# A nanobody against an Actinomycetes mannitol dehydrogenase domain protein

The nanobody covered a patch of loops and helices, rich in exposed backbone, on a mannitol dehydrogenase C-terminal domain-containing protein from Actinomycetes. All structures and effects on binding described here were computed, not measured.

Target sequence: MALLNGSHSLLAYAGTIVGHETVADAIGDERCRSWVEAWWDEACRQLPLPGDELDAYRAALLDRFANPNIRHALAQIAGDGSLKLPVRIVPTLRAEVAAGRTPTGAARVIAAWVLHLRGLGAPVKDVNAERLTPLAEGTLDESVGKVLTFLDADLPGVREAVLAAAQELAASAS

Starting nanobody: QVQLVESGGGLVQAEGSLRLSCLVSGDTSSALAIGWYRQAPGKQREFVARITRRGRIIYADSVRGRFTISKDNSKKTLYLQMGSLQPEDTAVYYCRLAGLTVYWGQGTQVTVSS

A model of the two together, with the target as the first chain:
């Protein structure tokens, strides 16, 4: 559902940028775990469930991600981000902005995807690769703007949040 | 103010080898990765290989085991050793540096004859 798929995208892009190969390896890294929790804080506001049920669900997802017997490759999950992010991430981002909040968690997923398109982390494999290539050119700020236009997500405060997250993640790149 | 100049391309027979060089000049202190891309006639530019700032090496599946990327920091040169070349490797090969700004070289032609 939305929590699972969105956190897979986050781990696929940010996790590979910081050097991980599998979901289990990435979730074992406290940085990646904190990024997933921040995304879930935002995504859970859109779910019509009591807080204790959401807490139990998030705990179950962490246990699932940490299972060392499942080798779920981040590079494979990274595929087709141009199709996945508009459905997995952008609706939550819009809801946060509409409520007057800065969508820091959602913005981090988009930032990681910007860096992925620019050649960090997993190689780009996307059905829309021709349209994505120009988005990766120029300065980081130019790429952020072009990616947000592509995602129809250029909302108040979002560009600044995505750029800040991208700069922070780039400093941690492995 | 980074410049990338590729060299070493040419015509080579199938199963042959070729080494490409990319001379890097200017301020690279903010570089996060440097690598090679290629563009075959009628196709989009595709990733070949890269080295990250911390030394991690990533290859495209199509070249893994046949190509070796390396760099010599004292000569400010990035290399691509290409072995077991096939006609499908025919392309213009580009050096690319990724950081806060992305830089490309002008490319060098590699042609693999059957």
């Amino acid at each position: 559902m939305a929590l699972l798929n969105g956190s897979h995208s986050l781990l696929a892009y940010a996790g590979t940028i910081v050097g991980h190969e599998t979901v289990a390896d990435a979730i074992g890294d406290e940085r990646c775990r904190s990024w997933v929790e921040a995304w879930w804080d935002e995504a859970c506001r859109q779910l019509p469930l009591p807080g204790d049920e959401l807490d139990a669900y998030r705990a179950a997802l962490l246990d699932r991600f940490a299972n060392p017997n499942i080798r779920h490759a981040l590079a494979q999950i990274a595929g087709d981000g141009s199709l996945k992010l508009p459905v997995r991430i952008v609706p939550t981002l819009r809801a946060e902005v509409a409520a007057g909040r800065t969508p820091t968690g959602a913005a981090r997923v988009i930032a990681a995807w910007v860096l992925h398109l620019r050649g960090l982390g997993a190689p780009v494999k996307d059905v829309n690769a021709e349209r994505l290539t120009p988005l990766a050119e120029g300065t980081l700020d130019e790429s952020v703007g072009k990616v947000l236009t592509f995602l129809d997500a250029d909302l108040p405060g979002v560009r600044e949040a995505v750029l800040a997250a991208a700069q922070e993640l780039a400093a941690s790149a492995s | 103010q980074v410049q990338l100049v590729e060299s070493g391309g040419g015509l080579v027979q199938a199963e042959g080898s070729l080494r490409l060089s990319c001379l890097v000049s200017g301020d690279t202190s903010s570089a996060l990765a440097i690598g090679w891309y290629r563009q075959a006639p009628g196709k989009q530019r595709e990733f070949v290989a890269r080295i990250t700032r911390r030394g991690r090496i990533i290859y495209a599946d199509s070249v893994r085991g046949r190509f070796t990327i390396s760099k010599d920091n004292s000569k400010k040169t990035l290399y691509l050793q290409m072995g077991s070349l096939q006609p499908e490797d025919t392309a213009v090969y580009y050096c690319r540096l990724a950081g806060l700004t992305v830089y490309w070289g002008q490319g060098t032609q590699v042609t693999v004859s059957s």

Numbering is sequential along each chain, with no antibody scheme. Each mutant was made from, and compared with, the best design so far, called the parent.

## CDR loops around target R118 and L120

The first mutant combined R to K at position 56 (CDR2) with L to I at position 100 (CDR3), and predicted affinity fell sharply. In the parent, binder R56 hydrogen-bonded to the backbone of target T16, while the binder's L100 backbone bonded to target R118 and L140. The mutant could not be placed reliably, so neither a shorter reach at 56 nor branching near the backbone at 100 could be singled out.

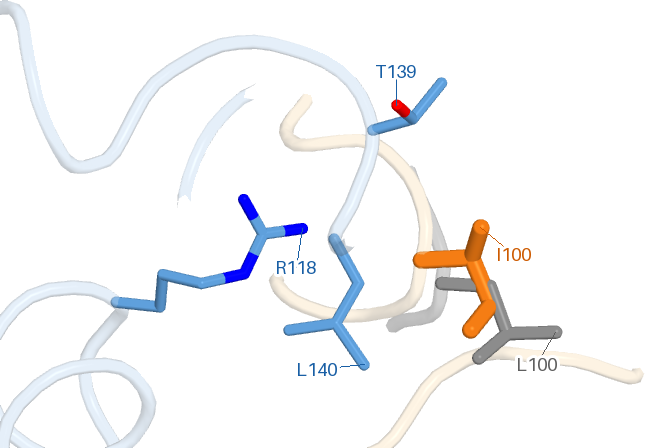
L to I at position 100 near target R118, T139 and L140, with the old side chain gray, the new one orange and target residues blue. Throughout, dashed lines are the polar contacts of just the one model drawn; only those that persist from model to model count as bonds in the text.

L to S at position 32 (CDR1), with I to N at position 58 (CDR2), was predicted to impair binding severely. Binder L32 had rested against target L120 and A170, and binder I58 against target P123. No dependable complex emerged, perhaps because two nonpolar contacts had been handed to polar side chains.

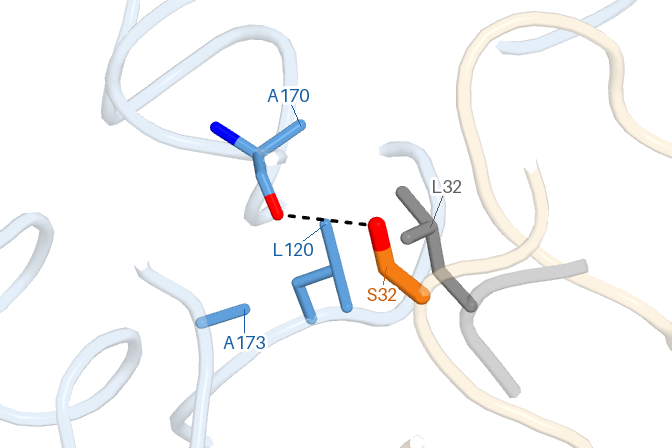
L to S at position 32, with target L120, A170 and A173.

Pairing L to N at position 32 with T to V at position 52 (CDR2) was computed to be highly unfavorable. Valine lacks the hydroxyl of binder T52, which had bonded to the backbone of target S174, and asparagine is a poor chemical match for target L120. Either could explain why the binding mode became uncertain.

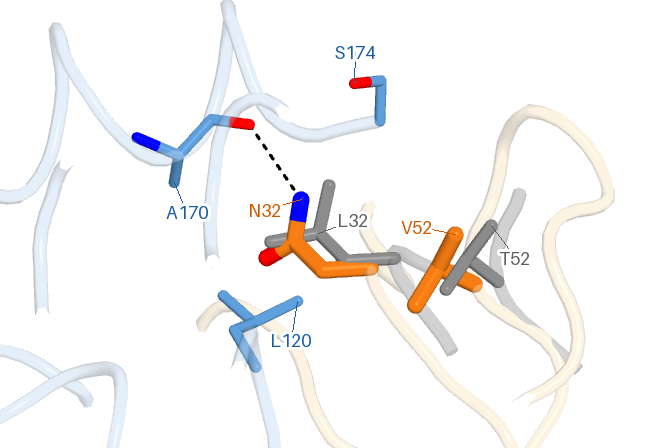
L to N at position 32 and T to V at position 52, with target L120, A170 and S174.

Two substitutions of L to F, at positions 32 and 100, were predicted to diminish binding greatly. Both kept nonpolar character, but rigid rings may have crowded the surface around target L120 and R118. There was no trustworthy structure in which to check this.

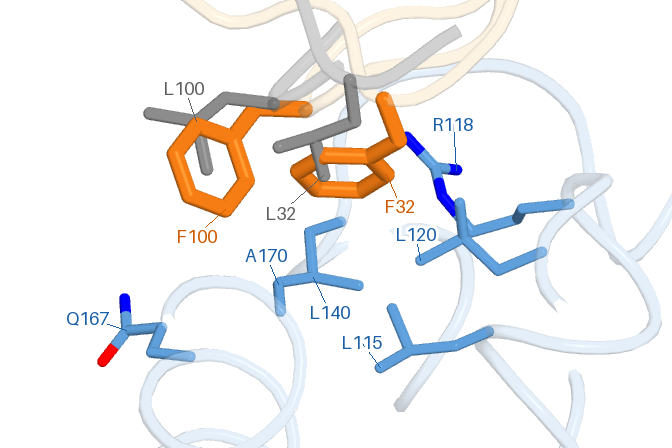
L to F at positions 32 and 100, with target residues including R118, L120, L140 and A170.

Predicted affinity also dropped steeply when L to F at position 32 came with R to A at position 54 (CDR2), again leaving no reliable complex. Binder R54 had only grazed target A173 and S174, which made the phenylalanine the likelier cause, though it was not tested alone.

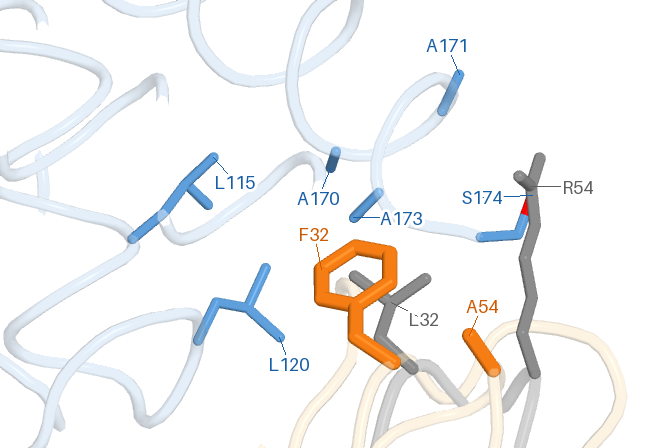
L to F at position 32 and R to A at position 54, with target residues including L120, A170, A173 and S174.

## CDR2 and CDR3 along the target's loops

I to A at position 58 left predicted binding about unchanged. Alanine still touched target P123, suggesting that a small nonpolar group sufficed. Binder R56 gained a bond to the backbone of target G19 and contact with S174, while binder R50 stopped resting against target G119. The parent was kept.

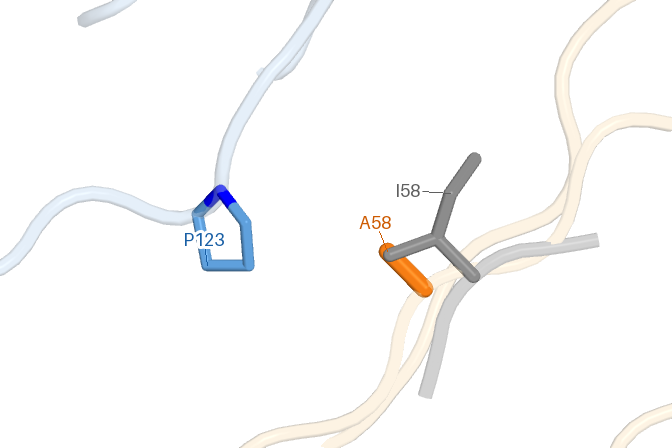
I to A at position 58, with target P123.

R to S at position 50 (CDR2), together with L to E at position 100, was predicted to impair binding heavily. Binder R50 had bonded to the backbones of target G119 and G121, which serine is probably too short to reach. With no credible placement for the mutant, the glutamate's share remained unknown.

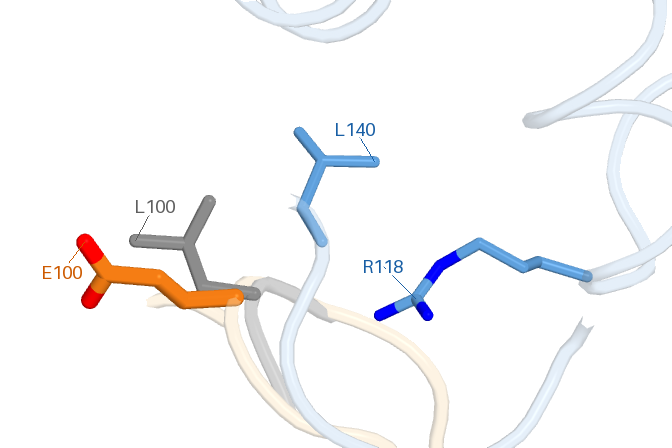
L to E at position 100, with target R118 and L140.

On its own, G to E at position 99 (CDR3) was computed to be very unfavorable. The backbone of binder G99 had bonded to target R118, and the mutant found no convincing position on the target. A long, charged side chain may have been hard to accommodate in this closely approaching loop.

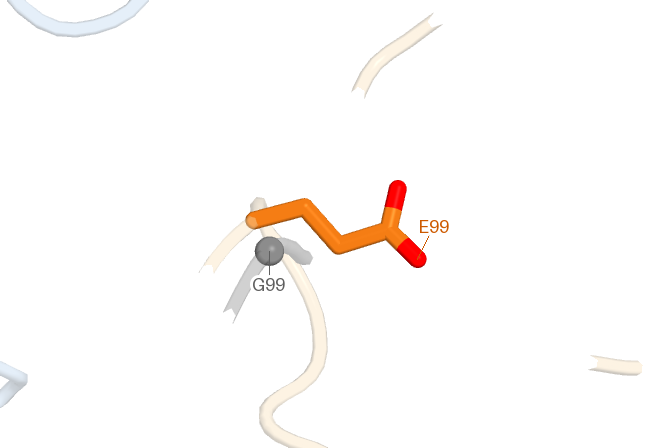
G to E at position 99, with no target residue near enough to be drawn.

R to Y at position 54 and R to K at position 96 (CDR3) made no appreciable difference to predicted affinity. Tyrosine stayed at the fringe by target A173 and S174, and lysine preserved the bond to the backbone of target R118. Binder V102 gained contact with R118, but bonds from binder G99, V102 and W104 to target R118, G138 and E137, respectively, disappeared. Neither substitution was carried forward.

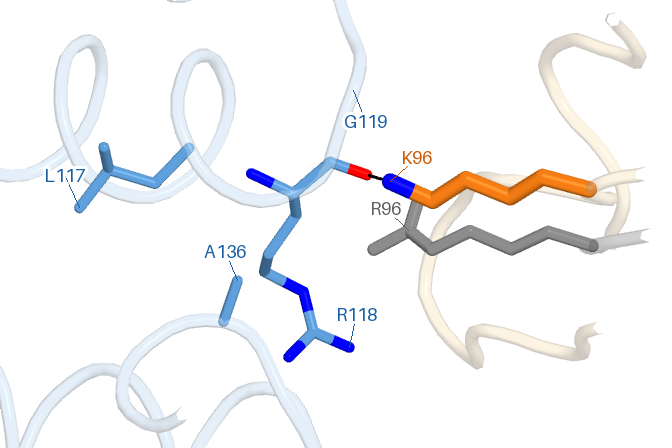
R to K at position 96, with target L117, R118, G119 and A136.

## CDR3 and its neighbors at target R118

G to V at position 99, with T to V at position 101, was predicted to boost binding greatly, and this mutant became the parent. Binder V99 kept the backbone bond to target R118 and nestled against L115, R118, G119 and L120, a partly nonpolar setting. Binder T101 had skimmed target R118, G138 and T139, whereas V101 brushed only R118. Binder R54 gained a bond to the backbone of target A173, while CDR3 lost its backbone pairings with target L140 and G138.

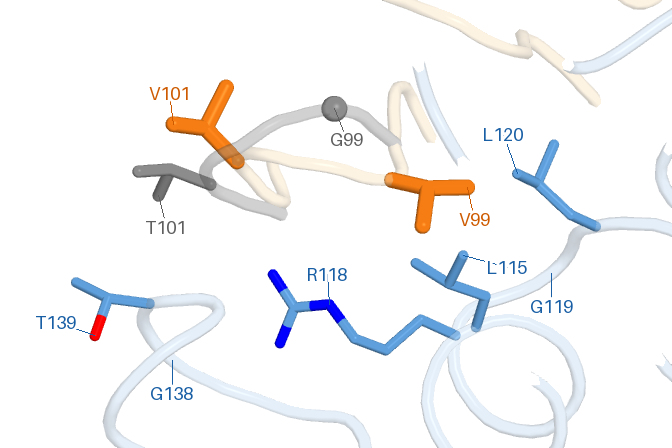
G to V at position 99 and T to V at position 101, with target L115, R118, G119, L120, G138 and T139.

With the reversion V to G at position 99, predicted affinity rose further. Glycine gave up the valine's packing but added a backbone-to-backbone bond with target R118, possibly because it bends more freely. Binder R96 now bonded to the backbone of target L117 and lay along R118, and binder A98 met target G119, although binder Q44, R50 and I58 lost packing contacts.

This new parent differed from the start only by V101. That substitution therefore accounted for the gain so far, though its own sparse contacts did not explain why.

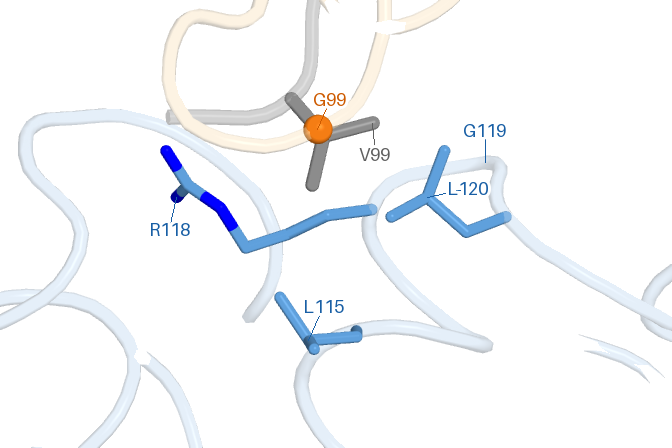
V to G at position 99, with target L115, R118, G119 and L120.

L to M at position 32 plus A to V at position 98 (CDR3) was computed to be roughly neutral, so the parent stayed. Flexible, nonpolar methionine retained the contacts with target L120 and A170. The contact at binder position 98 moved from target G119 to R118. Binder Q44, R50 and I58 recovered their packing, while the new contacts of R96 and G99 were lost.

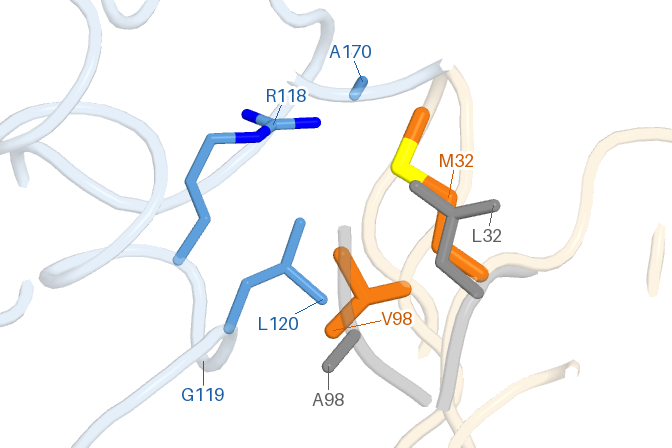
L to M at position 32 and A to V at position 98, with target R118, G119, L120 and A170.

## The surface around target A170 and L140

L to Y at position 32, with R to L at position 56, was predicted to diminish binding drastically, and no reliable complex formed. Tyrosine may have been too bulky beside target L120 and A170. Binder R56, which lay against target G19 in this parent, also lost its charge and reach, so the cause was ambiguous.

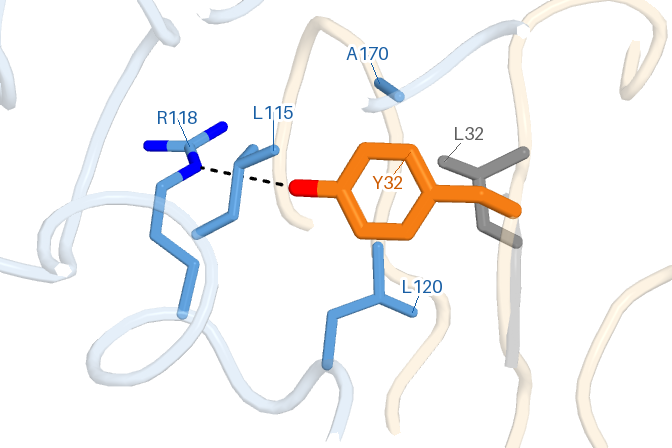
L to Y at position 32, with target L115, R118, L120 and A170.

Predicted affinity fell a long way with L to E at position 100 alone. Binder L100 had touched target A170. Glutamate lost that contact, kept the backbone bond to target R118 and paired with the backbone of L140. Binder V101 met target T139 and V102 bonded to G138, while binder R96 switched its bond from target L117 to R118. Packing by binder R96 and A98 against target R118 and G119 vanished, and the lost packing may have outweighed the added bonds.

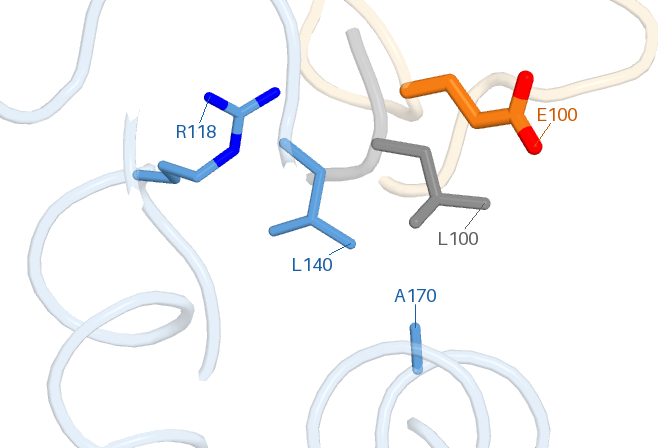
L to E at position 100, with target R118, L140 and A170.

L to I at position 32 and R to E at position 50 were together computed to be strongly unfavorable, with no dependable binding mode. Glutamate cannot donate hydrogen bonds to the backbones of target G119 and G121 as arginine could. That was a plausible cause, although isoleucine's different branching beside target L120 may also have mattered.

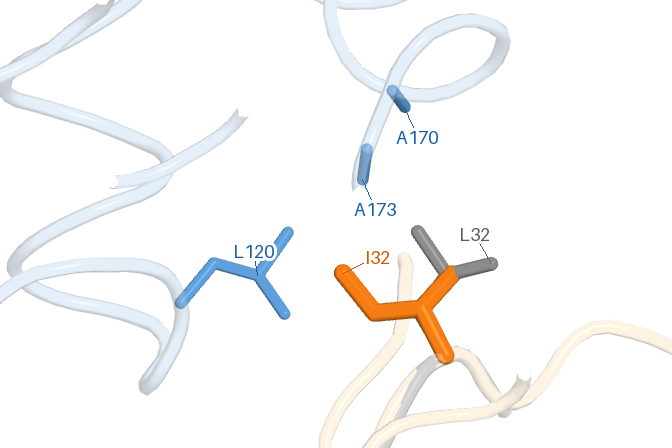
L to I at position 32, laid onto the parent's pose, with target L120, A170 and A173.

A to V at position 98 combined with L to E at position 100 was predicted to improve binding, and both were kept. Binder E100 again bonded through its backbone to target R118 and L140, while binder V98 leaned on R118. Binder Q44, R50 and I58 regained packing against target E130, G119 and P123, respectively. Binder R96 lost its bond to target L117 and its packing on R118, and binder G99 lost its backbone pairing with R118.

Since E100 alone had been unfavorable, V98 made the difference in this background, perhaps by supplying packing that the loop otherwise lacked.

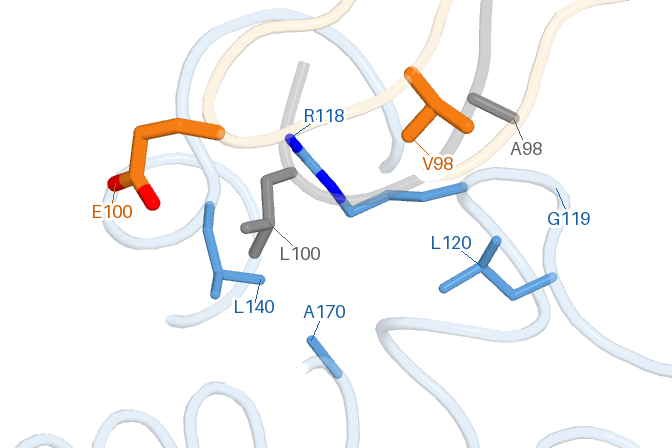
A to V at position 98 and L to E at position 100, with target R118, G119, L120, L140 and A170.

## The whole interface

That mutant was the best overall, with a confidently modelled interface and predicted affinity far above the start. It carried A to V at position 98, L to E at position 100 and T to V at position 101.

Final nanobody: QVQLVESGGGLVQAEGSLRLSCLVSGDTSSALAIGWYRQAPGKQREFVARITRRGRIIYADSVRGRFTISKDNSKKTLYLQMGSLQPEDTAVYYCRLVGEVVYWGQGTQVTVSS

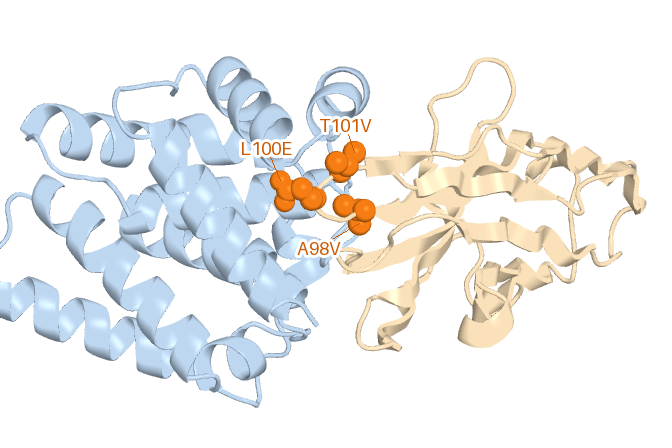
The final complex, with the target pale blue, the binder pale orange and side chains that differ from the start as orange spheres.

The predictions favored a CDR3 that gripped target R118 through binder positions 96 and 98 to 100, and paired with the backbones of target L140 and G138. Position 96 took arginine or, alongside Y54, lysine. Valine was preferred at 101, and glycine over valine at 99. Glutamate was best avoided at 99 and paid off at 100 only with V98.

Elsewhere, the predictions favored leucine or methionine at binder position 32 against target L120, a nonpolar residue at 58 against P123, and hydrogen-bond donors at 50, 52 and 56 facing target backbone. In the framework, binder Q44, F47 and W104 met target E130, P123 and E137, and binder D61 formed a salt bridge with target K125. Polar, aromatic or beta-branched residues at 32, and replacements at 50, 52 or 56, appeared only in strongly disfavored double mutants, making them risks to avoid without being proven individual causes.